# Fitting a helical minibinder to a flagellar brake protein

A binding site made of β-strands and loops mixes nonpolar side chains with hydroxyls and exposed backbone groups. A helix lying across it must cover the nonpolar surface while replacing the hydrogen bonds that the polar groups made with water. Here the site belonged to a flagellar brake protein from an unclassified Selenomonas, possibly a single domain of it, and the binder had 72 residues.

Target sequence: MTVSTLASVERVQMRRFVRVPIPLPIQVKLPGAHGSMQNTIDATLVDISGGGICFAHTDEVLLHEKIIITIPDLPRYGTLHTEARTERCTKIPVFSGTVFHIGASFEDNLAPRQQDKLIQCIFELQRSYLQKGLRTPIK

Starting binder: MSLAERLIRRAKASWRRYRETGDRRYYYLAYRDAMLASRVARREGDDEAAQNYYDDAFYIQQKFKRDEARRQ

This is the structural model for those sequences.
Amino acid sequence: MTVSTLASVERVQMRRFVRVPIPLPIQVKLPGAHGSMQNTIDATLVDISGGGICFAHTDEVLLHEKIIITIPDLPRYGTLHTEARTERCTKIPVFSGTVFHIGASFEDNLAPRQQDKLIQCIFELQRSYLQKGLRTPIK
Amino acid sequence: MSLAERLIRRAKASWRRYRETGDRRYYYLAYRDAMLASRVARREGDDEAAQNYYDDAFYIQQKFKRDEARRQ
Repeated sequence: MTVSTLASVERVQMRRFVRVPIPLPIQVKLPGAHGSMQNTIDATLVDISGGGICFAHTDEVLLHEKIIITIPDLPRYGTLHTEARTERCTKIPVFSGTVFHIGASFEDNLAPRQQDKLIQCIFELQRSYLQKGLRTPIK
Repeated sequence: MSLAERLIRRAKASWRRYRETGDRRYYYLAYRDAMLASRVARREGDDEAAQNYYDDAFYIQQKFKRDEARRQ
């Protein structure tokens, strides 16, 4: 398998990672936005996978930018602190205004042990959600 | 109309009242009801609505924080 072939497979596999919804406050450091420099923004996690996250913020972000993500208390994992690269930004209308969902890839910034731990954490959280979904609805 | 839909409509009314009066009590009611709407929608399996209502709660909280900062 060539280096080019491996890189292509890795991009496809990142789309195959299991994603779990997990609304948590997070911090994101941005290099800059819309003519101003922002150091740290408040955001909220939308979902997470072994390959990346989706988070919400109230402003657009530039695509293909390096960002620094801190998730202080990720259930079953602890603190996740890593670099990522923005890949998509989707405008989400809400009744009070507009929110943006930002997708970001960890790329190669997670050590294999960190990524394996993260994947295990996500799998256990997904299993927990499925068990709750099978329970009798509240009257 | 579902319980989640009733809650989000009540949140919207409270948020409008907050925007009109500046009364912090209406912000807290709006945030509470939006978060409840999200939890109810999630429990009922409507993940898209649940996320949308959570995004609403997040937005109004950020706006409220900015308003409070400007008042100091």

All structures were computed, and every verdict on binding came from a prediction for the interface, not from a measurement.

Initially, the binder's helix 3 lay across the target's strands, while helix 1 met the loop carrying the target's F95 and S96. Each design added mutations to the baseline, the best binder up to that point.

## Helix 3 across the strands

The first design, D55A/I60A, ranked far lower than the starting binder. The binder's D55 had rested against the target's V99 and H101 and hydrogen-bonded to that histidine, while its I60 only grazed the target's S96. Alanine cannot make such a side-chain bond, a plausible cost, but the complex could no longer be modelled reliably.

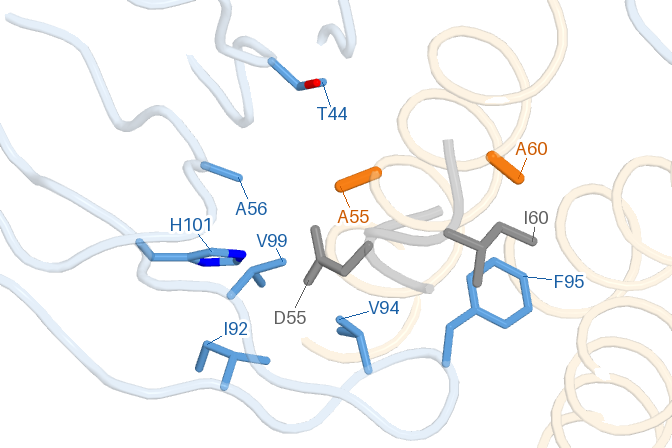
D55A/I60A near the target's V94, V99 and H101, with old side chains in gray, new ones in orange and target residues in blue. The close-ups each come from a single predicted structure, whose polar contacts are dashed; the text counts only contacts that most of the models share.

N52D/Q62N/K65D was expected to hurt badly. The binder's N52 had hydrogen-bonded to the backbone of the target's P93, whereas aspartate, lacking an amide donor, merely brushed the target's I92 and V94. Asparagine 62 still reached the target's T58. Position 65 lost a faint contact with the target's D42, perhaps through repulsion between like charges.

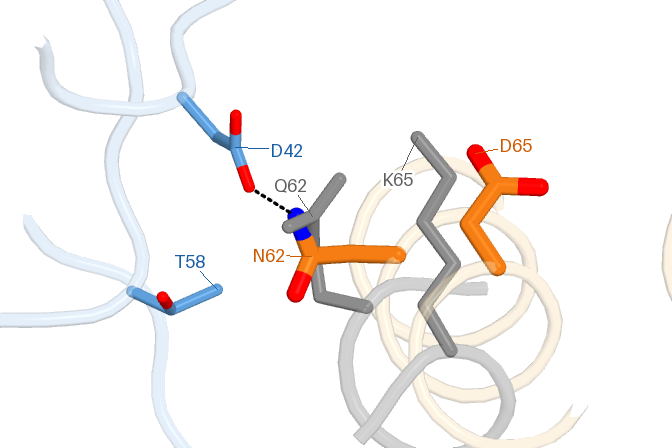
Q62N and K65D with the target's D42 and T58.

R39E/Y54L ranked higher and became the baseline. The binder's position 39, in helix 2, had no lasting target contact before or after. Leucine 54 stayed against the target's P23 but gave up the tyrosine's contact and hydrogen bond with the target's T44. That bond was evidently dispensable, and leucine suits a nonpolar proline ring, but the contacts did not explain the gain or show which mutation supplied it.

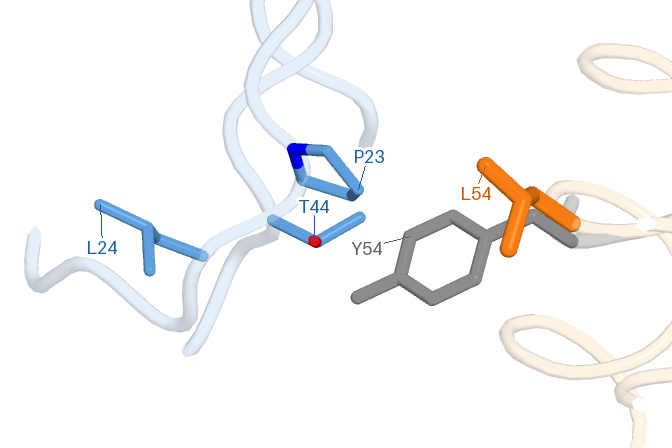
Y54L beside the target's P23, L24 and T44.

## The loop around the target's F95

I8F/N52Y/K65R was expected to help, and all three mutations were carried forward. In the baseline, the binder's N52 had only skimmed the target's I92, P93 and V94. Tyrosine lay against V94 and hydrogen-bonded to the backbone of the target's F95, pairing a nonpolar ring with a polar tip as a loop surface might favor. Phenylalanine 8 retained the contact with F95, and arginine 65 brushed the target's D42. The binder's W15 and D56 lost side-chain contact with F95, and its Q51 left the target's V46. No mutation could be credited alone.

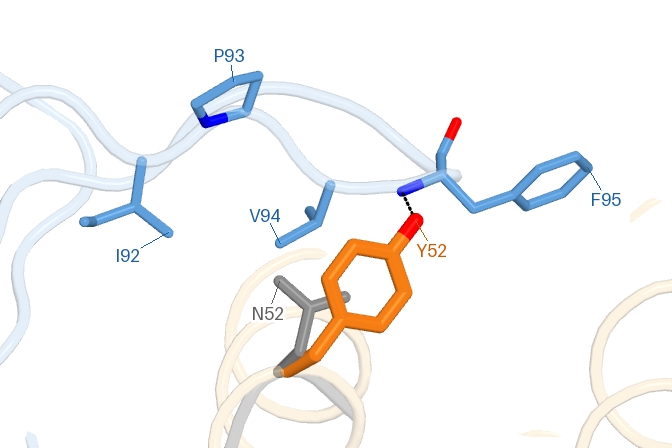
N52Y alongside the target's I92, P93, V94 and F95.

With D56N/Q62L, the design ranked lower. The binder's D56 had hydrogen-bonded to the backbone of the target's F95 and S96 and to the serine itself. Asparagine kept only the F95 bond, suggesting that a carboxylate matched this cluster of donors better. Leucine 62 spread from the target's T58 onto its A43, A56 and H57, but the binder shifted and its Y52 lost hold of the loop.

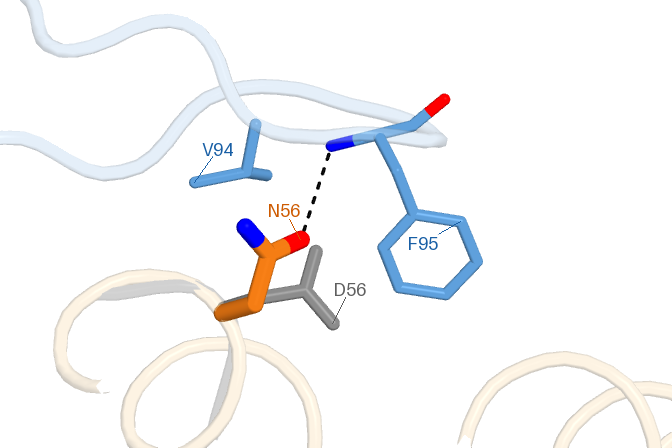
D56N near the target's V94 and F95, with the old binder laid onto the new pose.

F8G/D56T/F58L fell far below the baseline in rank. Glycine 8 had almost no contact with the target's F95, and threonine 56 touched that residue without making any of the aspartate's hydrogen bonds. The binder's F58 had covered the target's A43, T44, A56, H57 and T58, whereas leucine reached only A56. Any of these losses could have contributed.

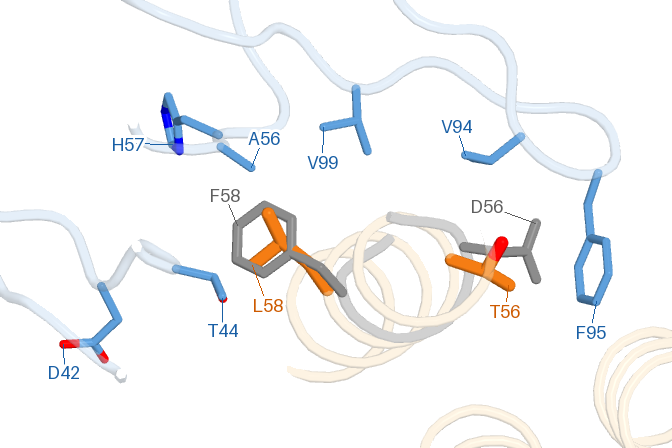
F58L and D56T with the target's T44, A56, H57, V94 and F95.

## The face around the target's H101

A large drop in rank followed D55F/F58I. Phenylalanine 55 met the target's I92 and H101 but could not hydrogen-bond to the histidine. Isoleucine 58 touched the target's P23 and T44 in place of the broad patch under the old ring. The binder moved, and a new salt bridge from its R65 to the target's D42 and a hydrogen bond from its Q62 to T44 apparently did not compensate.

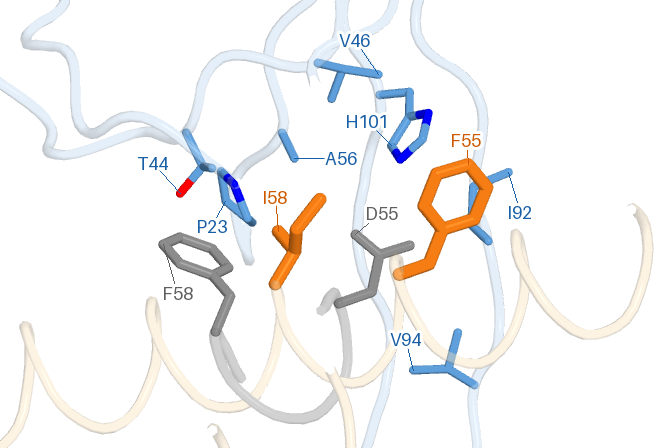
F58I and D55F among the target's P23, T44, A56, I92 and H101.

The design carrying F8Y/K12F/D55P was expected to hurt severely. No dependable placement emerged. The binder's F8 and K12 had both leaned on the target's F95. Proline 55 removed the carboxylate that had bonded to the target's H101 and, lacking a backbone NH, may also have distorted helix 3.

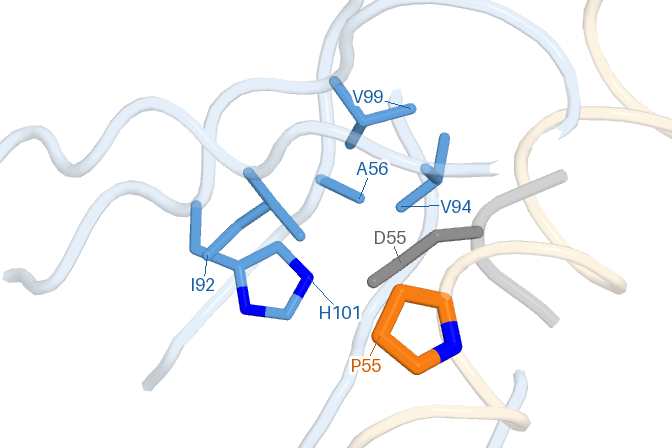
D55P near the target's I92, V99 and H101.

## The edges of the interface

K12L/Q62K/R65K ranked much lower. The binder's position 12 lost the target's F95, position 62 lost its T58, and position 65 lost its slight contact with D42. The binder shifted, and its Y59 left the target's V99. Since both ends of the interface changed together, the cause could not be localized.

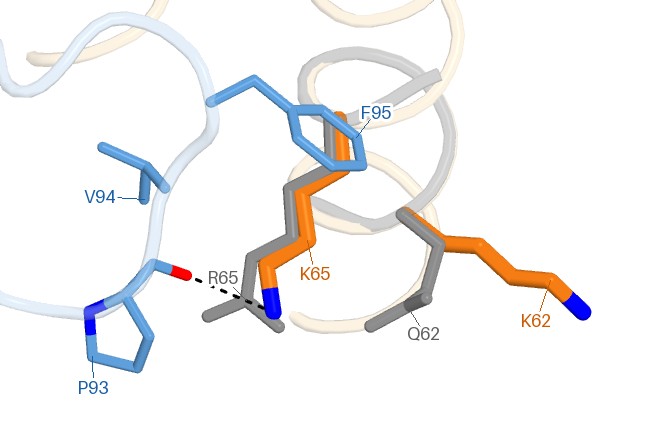
Q62K and R65K, with the old binder laid onto the new pose and the target's P93, V94 and F95 drawn.

Q51N/I60T, too, was expected to do substantial harm. The binder's Q51 had touched the target's H101, and its I60 had scarcely reached the target's S96. Such modest contacts did not explain why the binder's position became uncertain. A polar threonine at 60 may have disturbed the binder's own packing.

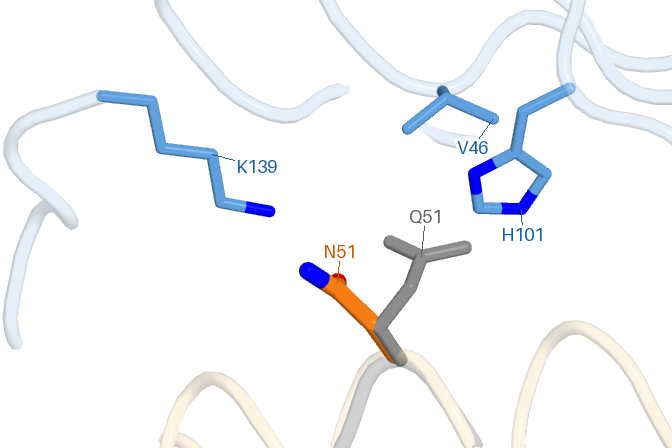
Q51N with the target's V46, H101 and K139, the variant laid onto the earlier design's pose.

## The middle of helix 3

D55E/Y59R/I60L landed far down the ranking. It yielded no trustworthy complex. Glutamate kept the charge at 55 but extended its reach, possibly spoiling the geometry at the target's H101. The binder's Y59 had lain along the target's S96, G97, T98 and V99, a stretch that a flat ring probably covers better than a flexible, charged arginine.

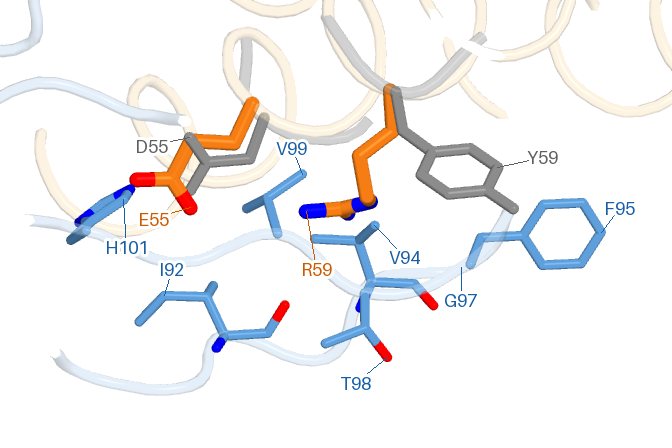
D55E and Y59R near the target's G97, T98, V99 and H101, the variant laid onto the earlier design's pose.

The pair D56N/F58I was expected to hurt. Asparagine 56 again kept the backbone bond to the target's F95 while losing those to S96, and isoleucine 58 covered only the target's T44 and A56. In the shifted complex, the binder's Y59 gained a hydrogen bond to the S96 backbone, but its Y52 came away from the loop.

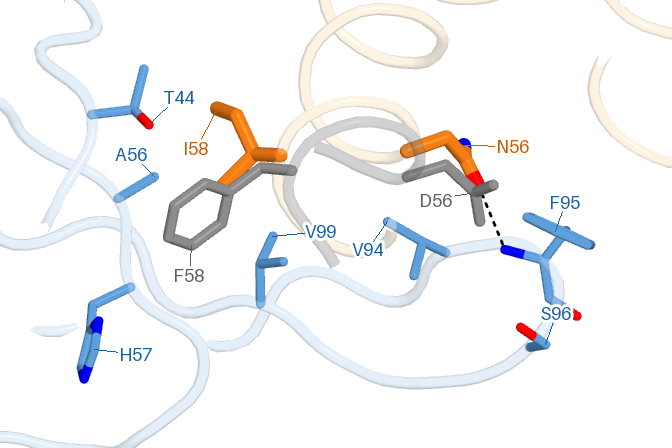
F58I and D56N with the target's T44, A56, F95 and S96.

R43E/D55N/D56Q ranked far beneath the baseline. The model could not settle on a placement. The binder's R43, in helix 2, had touched the target's L134, and its charge was now reversed. Both central aspartates became neutral amides, which plausibly weakened the hydrogen bonding at the target's H101 and around its F95 and S96.

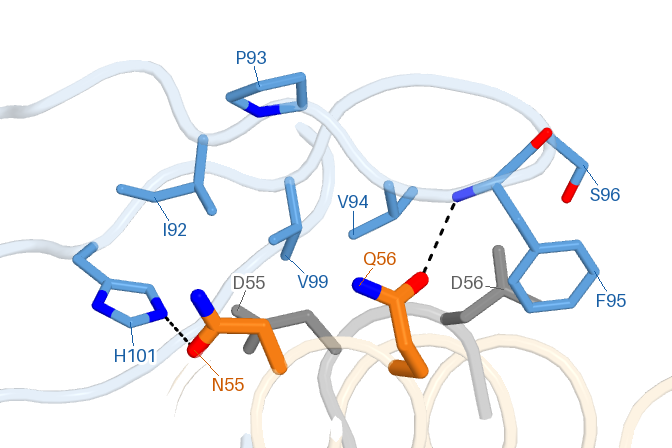
D55N and D56Q near the target's F95, S96, V99 and H101.

For Q51P/D56N/F58I, the ranking was lower. Proline 51 lost the contact with the target's H101. Otherwise the design resembled D56N/F58I, with a shifted binder, no bonds from position 56 to the target's S96, less coverage at 58 and the binder's Y52 detached. The similar outcome suggested that the glutamine's contact was secondary, at least in this background.

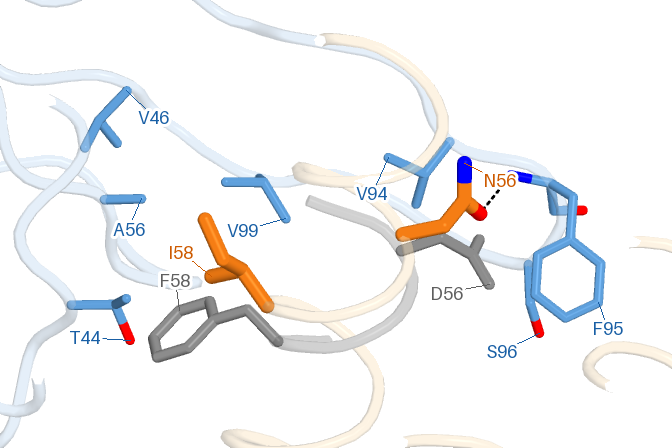
F58I and D56N with the target's T44, V46, A56, F95 and S96.

G45R/Y59E/Q62E was expected to hurt greatly. The binding arrangement could not be resolved. The binder's G45, in a loop, had made no persistent target contact, though glycine can be important for a turn. Glutamates replaced the ring lying along the target's S96 to V99 and the amide beside its T58, possibly bringing charge where shedding water was costly.

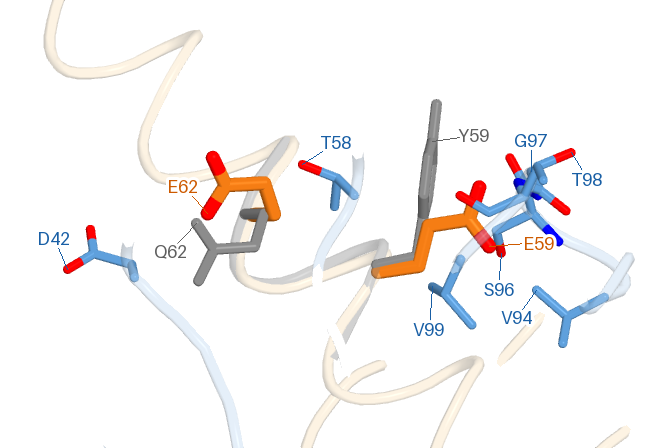
Y59E and Q62E near the target's T58, S96, G97 and V99, the variant laid onto the earlier design's pose.

## The patch beside the target's P23 and T44

L54R/F58I ranked below the baseline. Arginine 54 still touched the target's P23, while isoleucine 58 again reached only its T44 and A56. The binder's Q62 gained a hydrogen bond to the target's H57, and its D55 exchanged the target's V99 for I92. The reduced coverage fitted a preference for a ring at 58, although the arginine may have shared the cost.

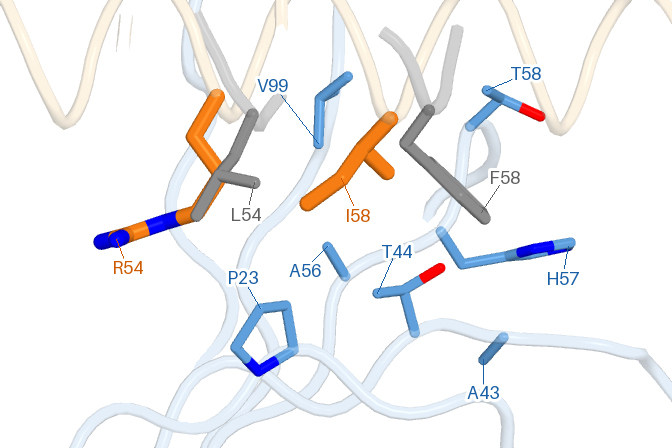
F58I and L54R with the target's P23, T44, A56 and H57.

L54M/D55N was expected to hurt considerably. Methionine 54 touched the target's T44 instead of P23. Asparagine 55 preserved both the contact with the target's V99 and the hydrogen bond to H101, so that bond alone was not enough. The aspartate's charge may have mattered, or the loss at P23. The binder's Y59 also left V99, while its R65 formed a salt bridge with the target's D42.

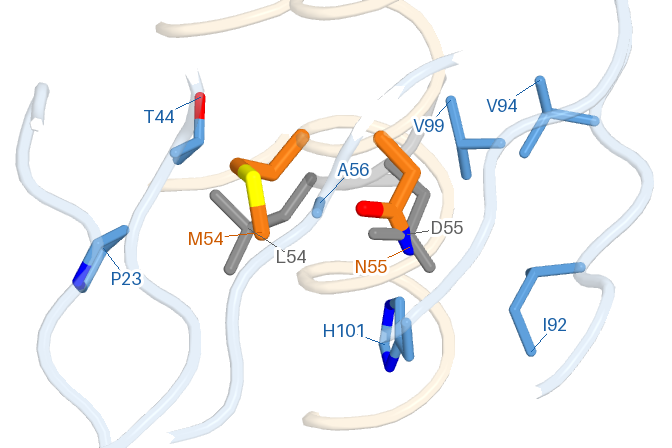
D55N and L54M with the target's P23, T44, V99 and H101.

## The complete interface

The best design was the baseline combining R39E/Y54L with I8F/N52Y/K65R. It ranked higher than the starting binder, and its interface was predicted with confidence.

Final binder: MSLAERLFRRAKASWRRYRETGDRRYYYLAYRDAMLASEVARREGDDEAAQYYLDDAFYIQQKFRRDEARRQ

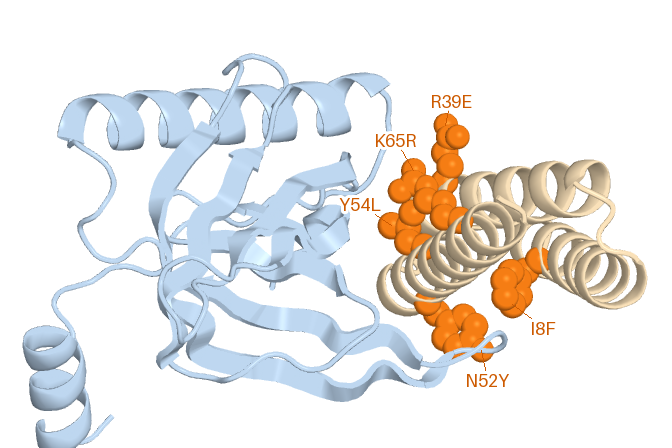
The final complex, with the target in pale blue, the binder in pale orange and side chains that differ from the start as orange spheres.

The predictions favored a binder whose helix 3 carried the interface with short acidic side chains and aromatic rings. Aspartate suited position 55, facing the target's H101, and position 56, facing its F95 backbone and S96. Phenylalanine at 58 covered the patch around the target's T44, A56 and H57, and tyrosine at 59 followed its S96 to V99. Every design that replaced one of these residues ranked lower, though always with other mutations present.

Around this center, the favored binder had tyrosine at 52 against the target's V94 and F95, leucine at 54 on its P23, and glutamines at 51 and 62 beside its H101 and T58. The binder's F8, K12, W15 and R16 met the F95 loop, its R43 touched the target's L134, and its D47 formed a salt bridge with the target's R135.

The predictions argued against neutralizing or lengthening the aspartates, putting an aliphatic side chain at 58 or introducing charge at 59. They also advised caution at the binder's I60, since no design that altered it gave a reliable complex. New salt bridges or hydrogen bonds at the edge did not rescue designs that had changed the center.